Designing a minibinder against shikimate kinase from Bizionia

The site on this shikimate kinase from Bizionia mixes two kinds of chemistry. Leucine, isoleucine and valine side chains form a nonpolar patch, and acidic residues lie right beside them. A binder has to cover the greasy surface while leaving those carboxylates either in water or with suitable partners. All structures and binding effects described here come from computation, and only experiments could confirm them.

Target sequence: MNIILLGYMTSGKSIIGQKLSQILEKPFQDLDDYIEIKENMSISDIFKTRGEIYFRKIESKHLSSFLQQKDVVMSLGGGTPCYGNNMALIKQQPDALSVYLNVSVAELGNRLFLNKASRPLVSHLVSQEEVTEFVGKHIFERLNFYNQANISVNGNKTPDEIVESIILKLV

The starting binder, 64 residues in three helices: EDAAKALIRRLLRGIQSDDASDSPEARRYYKKTLVSLVKELREARRNGMSPGEIDEIARKFFRQ

Structure prediction before any mutation:
Amino acid sequence: MNIILLGYMTSGKSIIGQKLSQILEKPFQDLDDYIEIKENMSISDIFKTRGEIYFRKIESKHLSSFLQQKDVVMSLGGGTPCYGNNMALIKQQPDALSVYLNVSVAELGNRLFLNKASRPLVSHLVSQEEVTEFVGKHIFERLNFYNQANISVNGNKTPDEIVESIILKLV
Amino acid sequence: EDAAKALIRRLLRGIQSDDASDSPEARRYYKKTLVSLVKELREARRNGMSPGEIDEIARKFFRQ
């Protein structure tokens, strides 16, 4: 059984995924890392040299092969569910649980503001209020995809509480 | 189903505790027990077992 974590950037997919991996004794894998290995190129460089349309095409291709793995805890990129047929492909996987890490806009804005220098989408914004407004608009466009996950969990809780919530939904 | 969830919470507390009183062997046992329990409960639900039947599976693990 695969566990597939999805949610906005800074929602804690890697932290939660690694904790689940340790507790359930399943490998943790991130789709963006998988893509970079398969392409032998960073996602940043793929965007710069080939553009977003090309990236979304290879993302869908690699997502298809990535999902064929067995008994893995998986994290997806924040945009991955929102493009092409990707969310449909995720939903049709047998013996898999997709999980939306639902973190509030306010908390995501705070997390993103503290790290804005490393995030090109928001690095030009000056205040936390501007970052939070951007996050709110951006999530609004994506919610219809995230809400298609098999379950949603309150991502504002502690990592241990979030992990407990996910494991209780498996049974 | 309440018994099953209560047991899962107890096992998770044992796994996630930073308390020095728990040995590495005990944490490995809690992890193995949790993994086996989750597997059996998922199989039981797939086979259409009632909530009461699912709680009986969990009680079996509690007695071990």
């Amino acid at each position: 059984m695969n566990i597939i974590l999805l949610g906005y950037m800074t929602s804690g997919k890697s932290i939660i995924g690694q904790k689940l991996s340790q507790i359930l004794e399943k490998p943790f894998q991130d789709l963006d890392d998988y893509i970079e290995i398969k392409e032998n190129m960073s996602i940043s460089d793929i965007f710069k040299t080939r553009g977003e349309i090309y990236f979304r095409k290879i993302e869908s291709k690699h997502l298809s092969s990535f999902l064929q793995q067995k008994d893995v805890v998986m994290s997806l990129g924040g945009g991955t569910p929102c493009y092409g047929n990707n969310m449909a492909l995720i939903k049709q996987q047998p013996d898999a649980l997709s999980v939306y890490l639902n973190v509030s806009v306010a908390e995501l804005g705070n997390r993103l503001f503290l790290n804005k220098a490393s995030r090109p989408l928001v690095s030009h914004l000056v205040s936390q209020e501007e970052v939070t407004e951007f996050v709110g608009k951006h999530i609004f466009e994506r919610l219809n995809f995230y809400n298609q996950a098999n379950i949603s969990v309150n991502g504002n809780k502690t990592p241990d509480e979030i992990v407990e919530s996910i494991i209780l939904k498996l049974v | 189903e309440d018994a099953a969830k209560a047991l899962i919470r107890r096992l998770l507390r044992g796994i996630q505790s930073d308390d020095a009183s728990d040995s590495p062997e005990a944490r490995r046992y809690y992890k193995k027990t949790l993994v086996s329990l989750v597997k059996e409960l998922r199989e039981a639900r797939r086979n259409g077992m009632s909530p009461g039947e699912i709680d009986e599976i969990a009680r079996k693990f509690f007695r071990q």

At the start, binder helix 1 lays Ile8, Leu12 and Ile15 across target Ile23, Ile167, Leu168 and Val171. Binder helix 2 runs from target Gln22 and Leu24 to the target's last residues, Leu170 and Val171. Each round applies one or more changes to the current lead, meaning the best design so far, and is judged against it.

Round 1. Binder Ile54→Leu alters a helix 3 residue that has no steady contact with the target. Predicted binding is essentially unchanged, and the starting design remains the current lead. Leucine does not engage the target either, and these similar side chains probably serve the binder equally well.

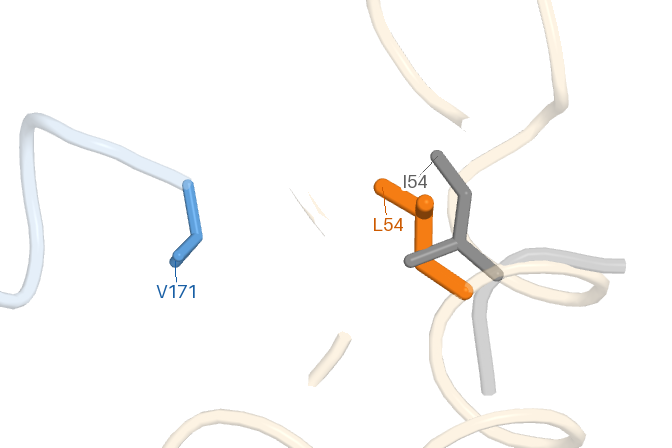
Binder Ile54→Leu is shown with target Val171, with the old side chain in gray, the new one in orange and the target residue in blue. The close-ups each come from a single predicted structure, whose polar contacts are dashed; some don't hold up in repeat predictions, and the text doesn't count them.

Round 2. Binder Phe62→Arg replaces an aromatic ring in helix 3, also without lasting target contact. Predicted affinity rises, and the change is carried forward. Arg62 finds no steady partner on the target, so contacts do not explain the gain. Extra positive charge might suit an acidic site at long range, but that is conjecture.

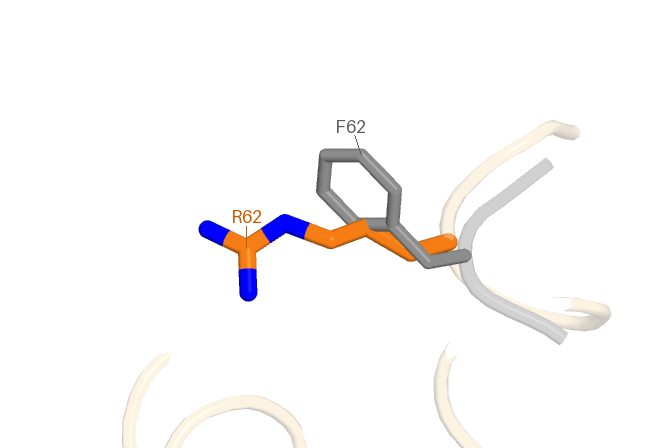
Binder Phe62→Arg is shown, with no target residue near enough to draw.

Round 3. Binder Leu12→His and Leu41→Phe come together. Leu12 rests against target Ile23, Glu164 and Ile167, and Leu41 against target Val171. Predicted binding is reduced, so neither change is kept. His12 touches target Val163 and Glu164 but leaves both isoleucines, while Phe41 still meets Val171 and binder Arg13 gains a salt bridge to target Glu164. Putting a polar ring on nonpolar surface is a plausible cost, though the bulkier Phe41 may also contribute.

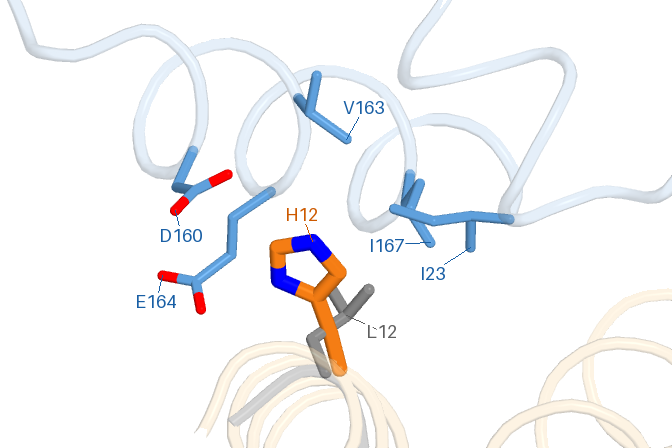
Binder Leu12→His is shown among target Ile23, Asp160, Val163, Glu164 and Ile167.

Round 4. Binder Gln16→Met changes a residue that lies against target Ile23 and Asp160 and hydrogen-bonds to the latter. Predicted binding is improved, and Met16 joins the current lead. Methionine keeps both neighbors without the hydrogen bond, and binder Arg9 loses its salt bridge to target Glu164. A flexible nonpolar chain probably covers Ile23 better, and exposed polar bonds are often worth little because water competes for them.

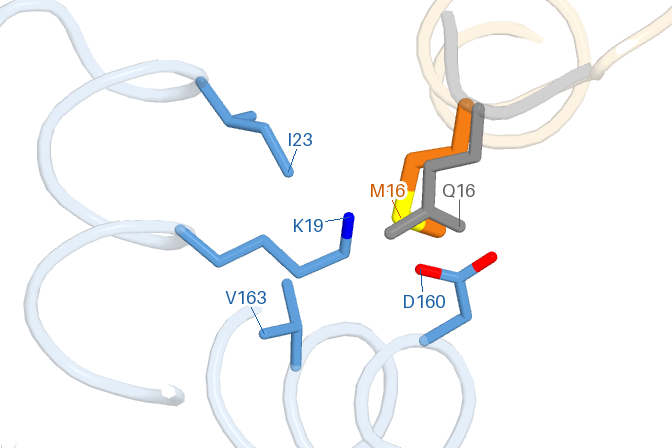
Binder Gln16→Met is shown with target Lys19, Ile23, Asp160 and Val163.

Round 5. Binder Leu12→Ile is paired with Arg45→Trp. Leu12 contacts target Ile23, Glu164 and Ile167, while Arg45 leans on target Val171 and hydrogen-bonds to its backbone. Predicted affinity falls, and the current lead stands. Ile12 no longer reaches Ile23, and Trp45 touches Val171 without the hydrogen bond. Isoleucine branches closer to the backbone than leucine, which may spoil the fit, but the two changes cannot be judged separately.

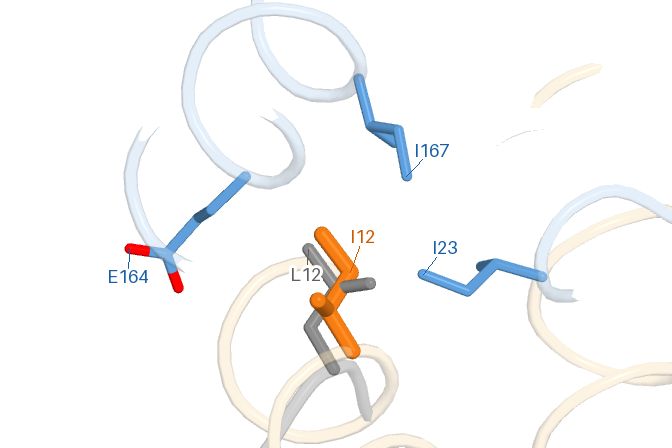
Binder Leu12→Ile is shown beside target Ile23, Glu164 and Ile167.

Round 6. Binder Lys31→Arg and Val35→Ile both lie in helix 2. Lys31 hydrogen-bonds to the backbone of target Gln22, and Val35 sits on target Leu24. Predicted affinity rises, and both changes are kept. Arg31 trades the backbone bond for contact with target Ile23 and a salt bridge to target Glu25, while Ile35 spans Leu24 and Glu25. The new charge pair, the slightly fuller packing or both could account for the gain.

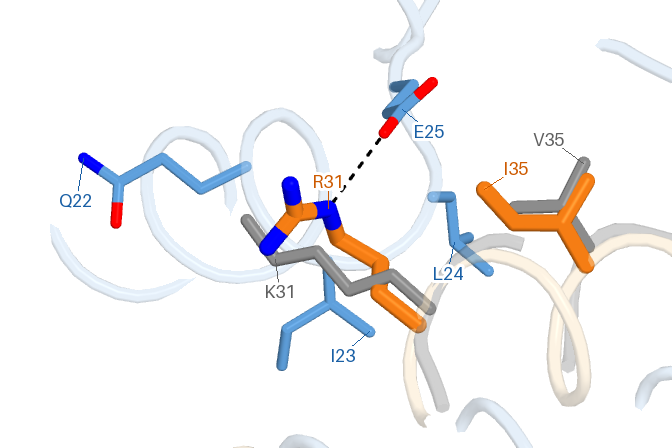
Binder Lys31→Arg and Val35→Ile are shown with target Gln22, Ile23, Leu24 and Glu25.

Round 7. The binder receives Ile15→Leu, Arg31→Met and Val38→Tyr. Ile15 touches target Ile23, Arg31 touches Ile23 and pairs with target Glu25, and Val38 nestles against target Leu170 and Val171. Predicted binding is greatly reduced, and all three changes are dropped. The binder can no longer be placed reliably on the target, so its new contacts are unknown. Methionine cannot form a salt bridge and tyrosine may be too large for the valine's space, but neither explanation is tested alone.

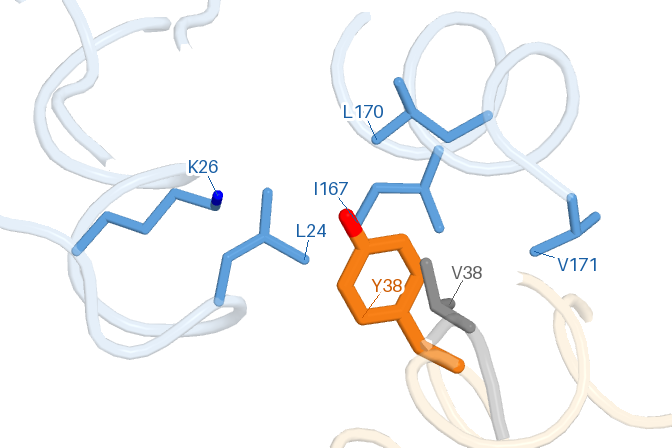
Binder Val38→Tyr is shown with target Leu24, Lys26, Ile167, Leu170 and Val171.

Round 8. Binder Arg42→Val replaces a residue that touches target Met1, forms a salt bridge with target Asp95 and hydrogen-bonds to the backbone of target Leu170. Predicted affinity falls, so Arg42 stays. Valine only grazes target Met1, Leu170 and Val171, and it lacks the reach and chemistry for either polar bond. Binder Ile15 also loses target Ile23 and binder Val38 loses Leu170, suggesting that the arginine helps seat the whole binder.

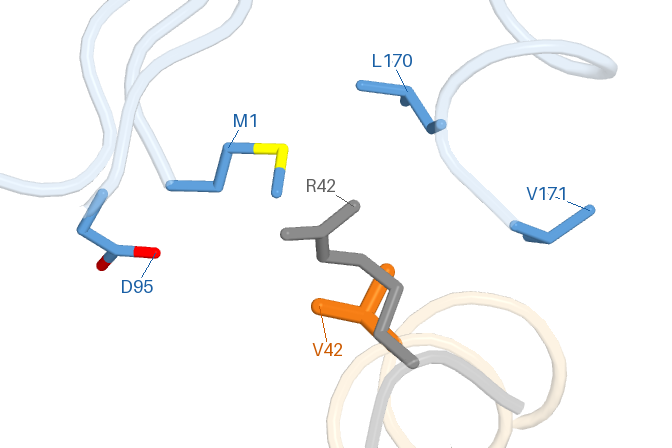
Binder Arg42→Val is shown near target Met1, Asp95, Leu170 and Val171.

Round 9. Binder Lys32→Gln removes a charge from a helix 2 position with no persistent target contact. Predicted binding is about the same, and the change is not adopted. Gln32 gains a hydrogen bond to target Glu25, which perhaps does little more than replace bonds to water.

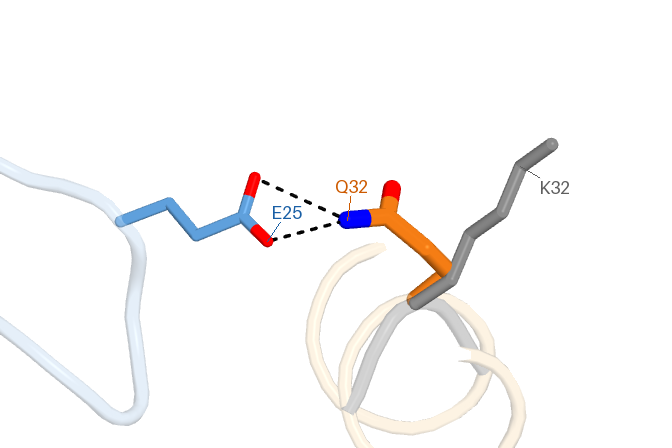
Binder Lys32→Gln is shown with target Glu25.

Round 10. Binder Leu41→Trp enlarges a side chain that rests on target Val171. Predicted affinity falls sharply, and Leu41 is retained. Tryptophan still contacts Val171, but the salt bridge between binder Arg31 and target Glu25 disappears. The large ring may displace helix 2 enough to be felt several turns away. That reading also fits round 3, which included phenylalanine here.

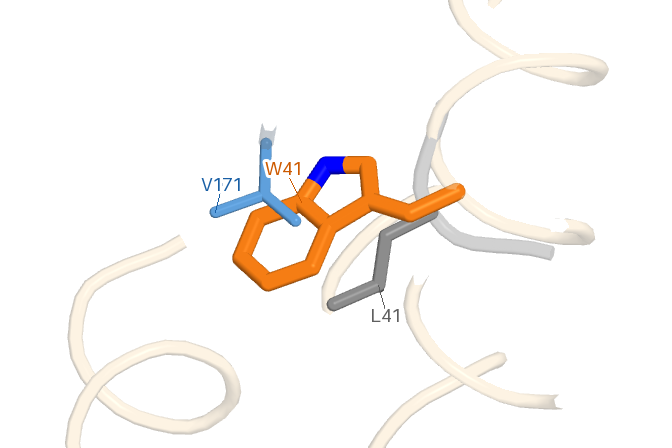
Binder Leu41→Trp is shown beside target Val171.

Round 11. Binder Ala3→Glu adds a negative charge early in helix 1, where alanine makes no regular contact with the target. Predicted binding is effectively unchanged, and the current lead keeps alanine. Glu3 also stays clear of the target and presumably faces solvent.

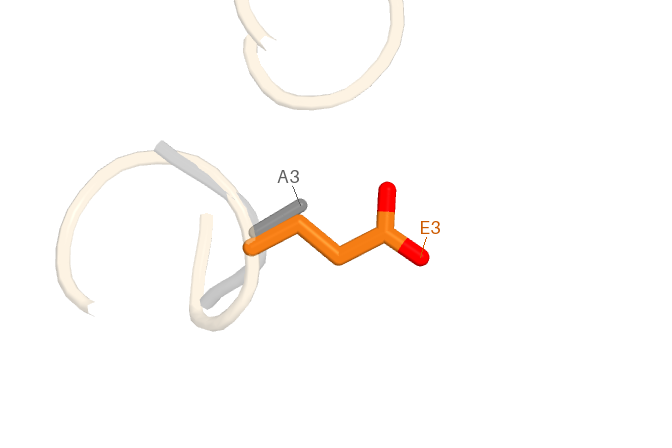
Binder Ala3→Glu is shown, with no target residue within drawing distance.

Round 12. Binder Ile35→Phe puts an aromatic ring where isoleucine meets target Leu24 and Glu25. The result is a steep fall in predicted affinity, so Ile35 remains. Phe35 merely brushes Leu24. Binder Arg31 loses both target Ile23 and its salt bridge to Glu25, and binder Val38 leaves target Leu170. Since valine and isoleucine both fit here, the ring probably exceeds the available room and props helix 2 away.

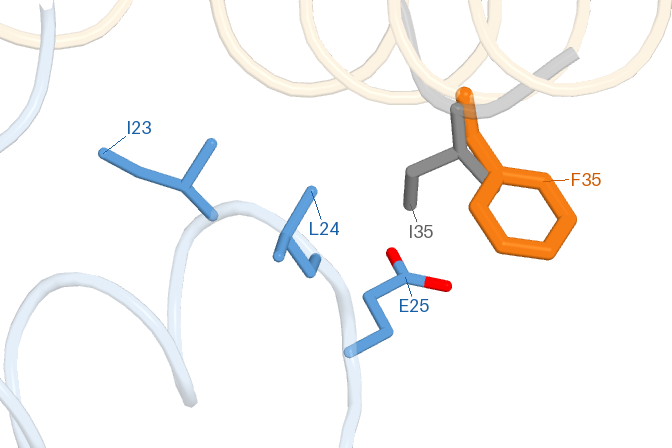
Binder Ile35→Phe is shown with target Ile23, Leu24 and Glu25.

Round 13. Binder Arg45→Thr shortens the residue that lies against target Val171 and hydrogen-bonds to its backbone. Predicted binding holds about level, and the current lead is not replaced. Thr45 has no stable contact with the target, so the arginine's interactions seem to add little net benefit.

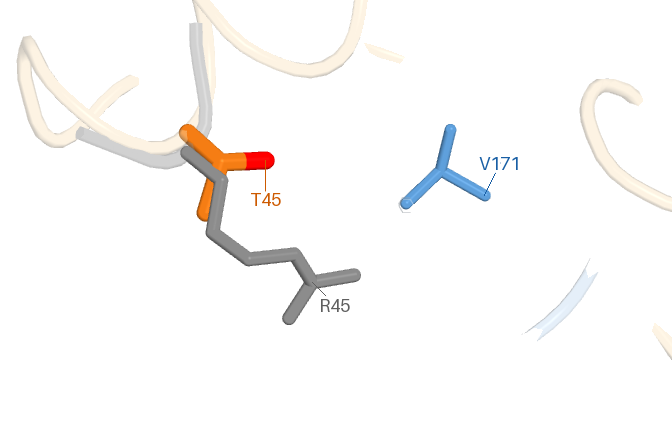
Binder Arg45→Thr is shown with target Val171.

Round 14. Binder Glu1→Met, Asp2→Pro and Arg45→Asn are made together. Neither acidic residue has a steady target partner, while Arg45 still touches target Val171 and bonds to its backbone. Predicted binding is improved, and all three changes are carried forward. Binder Met1 now lies against Val171, Pro2 stays off the target and Asn45 only skims Val171. Binder Lys32 also comes into contact with target Glu25. Added nonpolar cover on Val171 and the removal of negative charges may both help, but no single change can be credited.

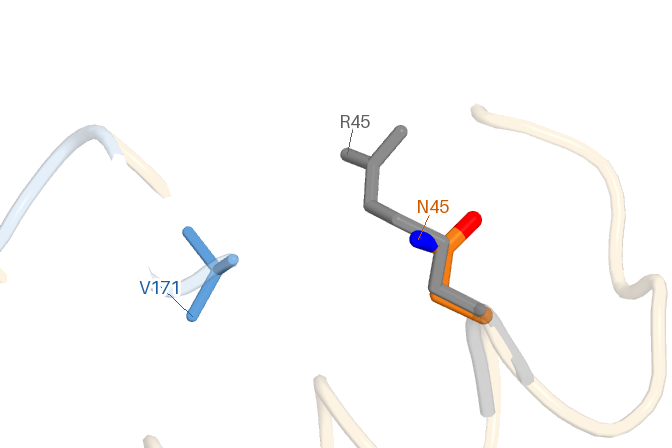
Binder Arg45→Asn is shown with target Val171.

Round 15. Binder Lys32→Gln is tried in a new setting, with the lysine now touching target Glu25 and forming a salt bridge to it. Predicted affinity hardly moves, and Lys32 stays. Gln32 hydrogen-bonds to Glu25, and binder Arg46 gains a salt bridge to target Asp95. These may offset the lost pair, or, as round 9 suggests, the choice between these residues may matter little.

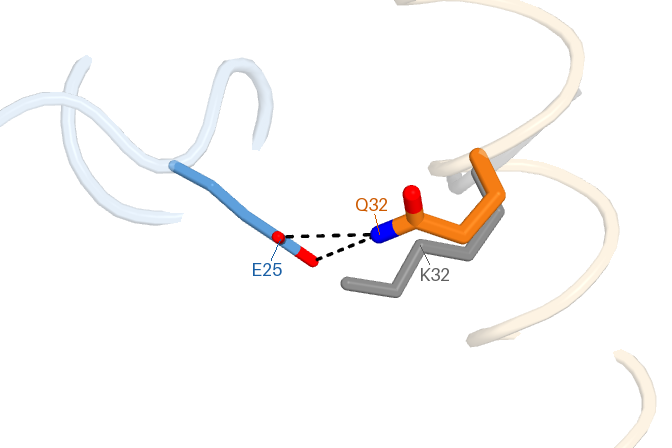
Binder Lys32→Gln is shown next to target Glu25.

Round 16. The binder takes Lys5→Leu, Tyr29→Arg and Gly52→Asp. Lys5 lies along target Leu168, and the other two have no consistent target contact. Predicted binding is roughly unchanged, so none is kept. Leu5 still meets Leu168, while Arg29 and Asp52 remain off the interface. Binder Asn45 gains a hydrogen bond to the backbone of target Val171, but binder Arg31 and Lys32 lose their packing against target Glu25, and Lys32 its salt bridge too. Gains and losses may cancel.

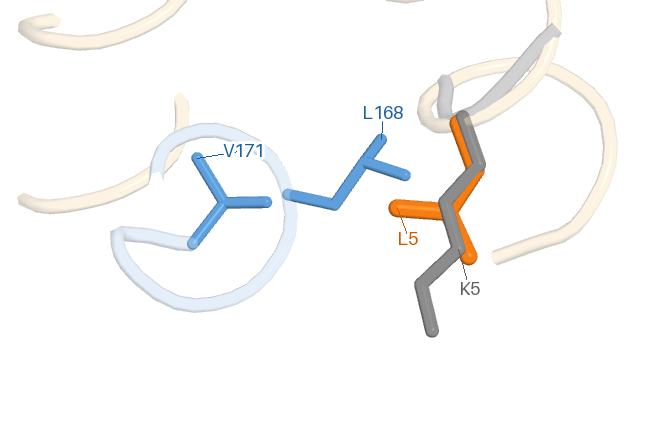
Binder Lys5→Leu is shown with target Leu168 and Val171.

The best design overall is the one from round 14, carrying Glu1→Met, Asp2→Pro, Gln16→Met, Lys31→Arg, Val35→Ile, Arg45→Asn and Phe62→Arg. Its predicted binding is greatly improved over the start, and its interface is modelled with confidence.

Final sequence: MPAAKALIRRLLRGIMSDDASDSPEARRYYRKTLISLVKELREANRNGMSPGEIDEIARKFRRQ

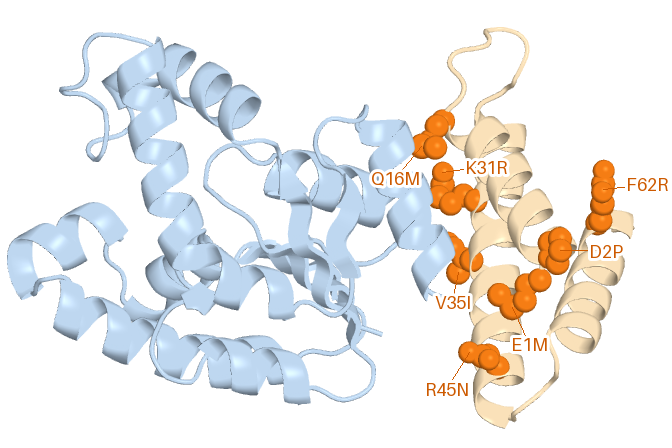
The final complex is shown with the target in pale blue, the binder in pale orange and the side chains that differ from the start as orange spheres.

The predictions favor a binder that covers the target's nonpolar patch with medium-sized, nonaromatic side chains. On binder helix 1, Leu12 spans target Ile23 and Ile167, Ile15 adds to the cover on Ile23, and Ile8 meets target Leu168 and Val171. Methionine is preferred to glutamine at binder position 16, even at the price of a hydrogen bond. On binder helix 2, Ile35, Val38 and Leu41 fit against target Leu24, Leu170 and Val171.

Around that patch, the predictions favor long, positive side chains that reach the acids: binder Arg42 for target Asp95 and, on less direct evidence, binder Arg31 for target Glu25. Binder positions 3, 32, 45 and 54 tolerate the single changes tried, and arginine at 62 is favored for reasons the contacts do not reveal.

The clearest things to avoid are large aromatic rings at binder positions 35 and 41, followed by a short nonpolar residue at 42. Replacing binder Leu12 or enlarging Val38 also accompanies lower predicted affinity, although those changes are seen only in combination with others.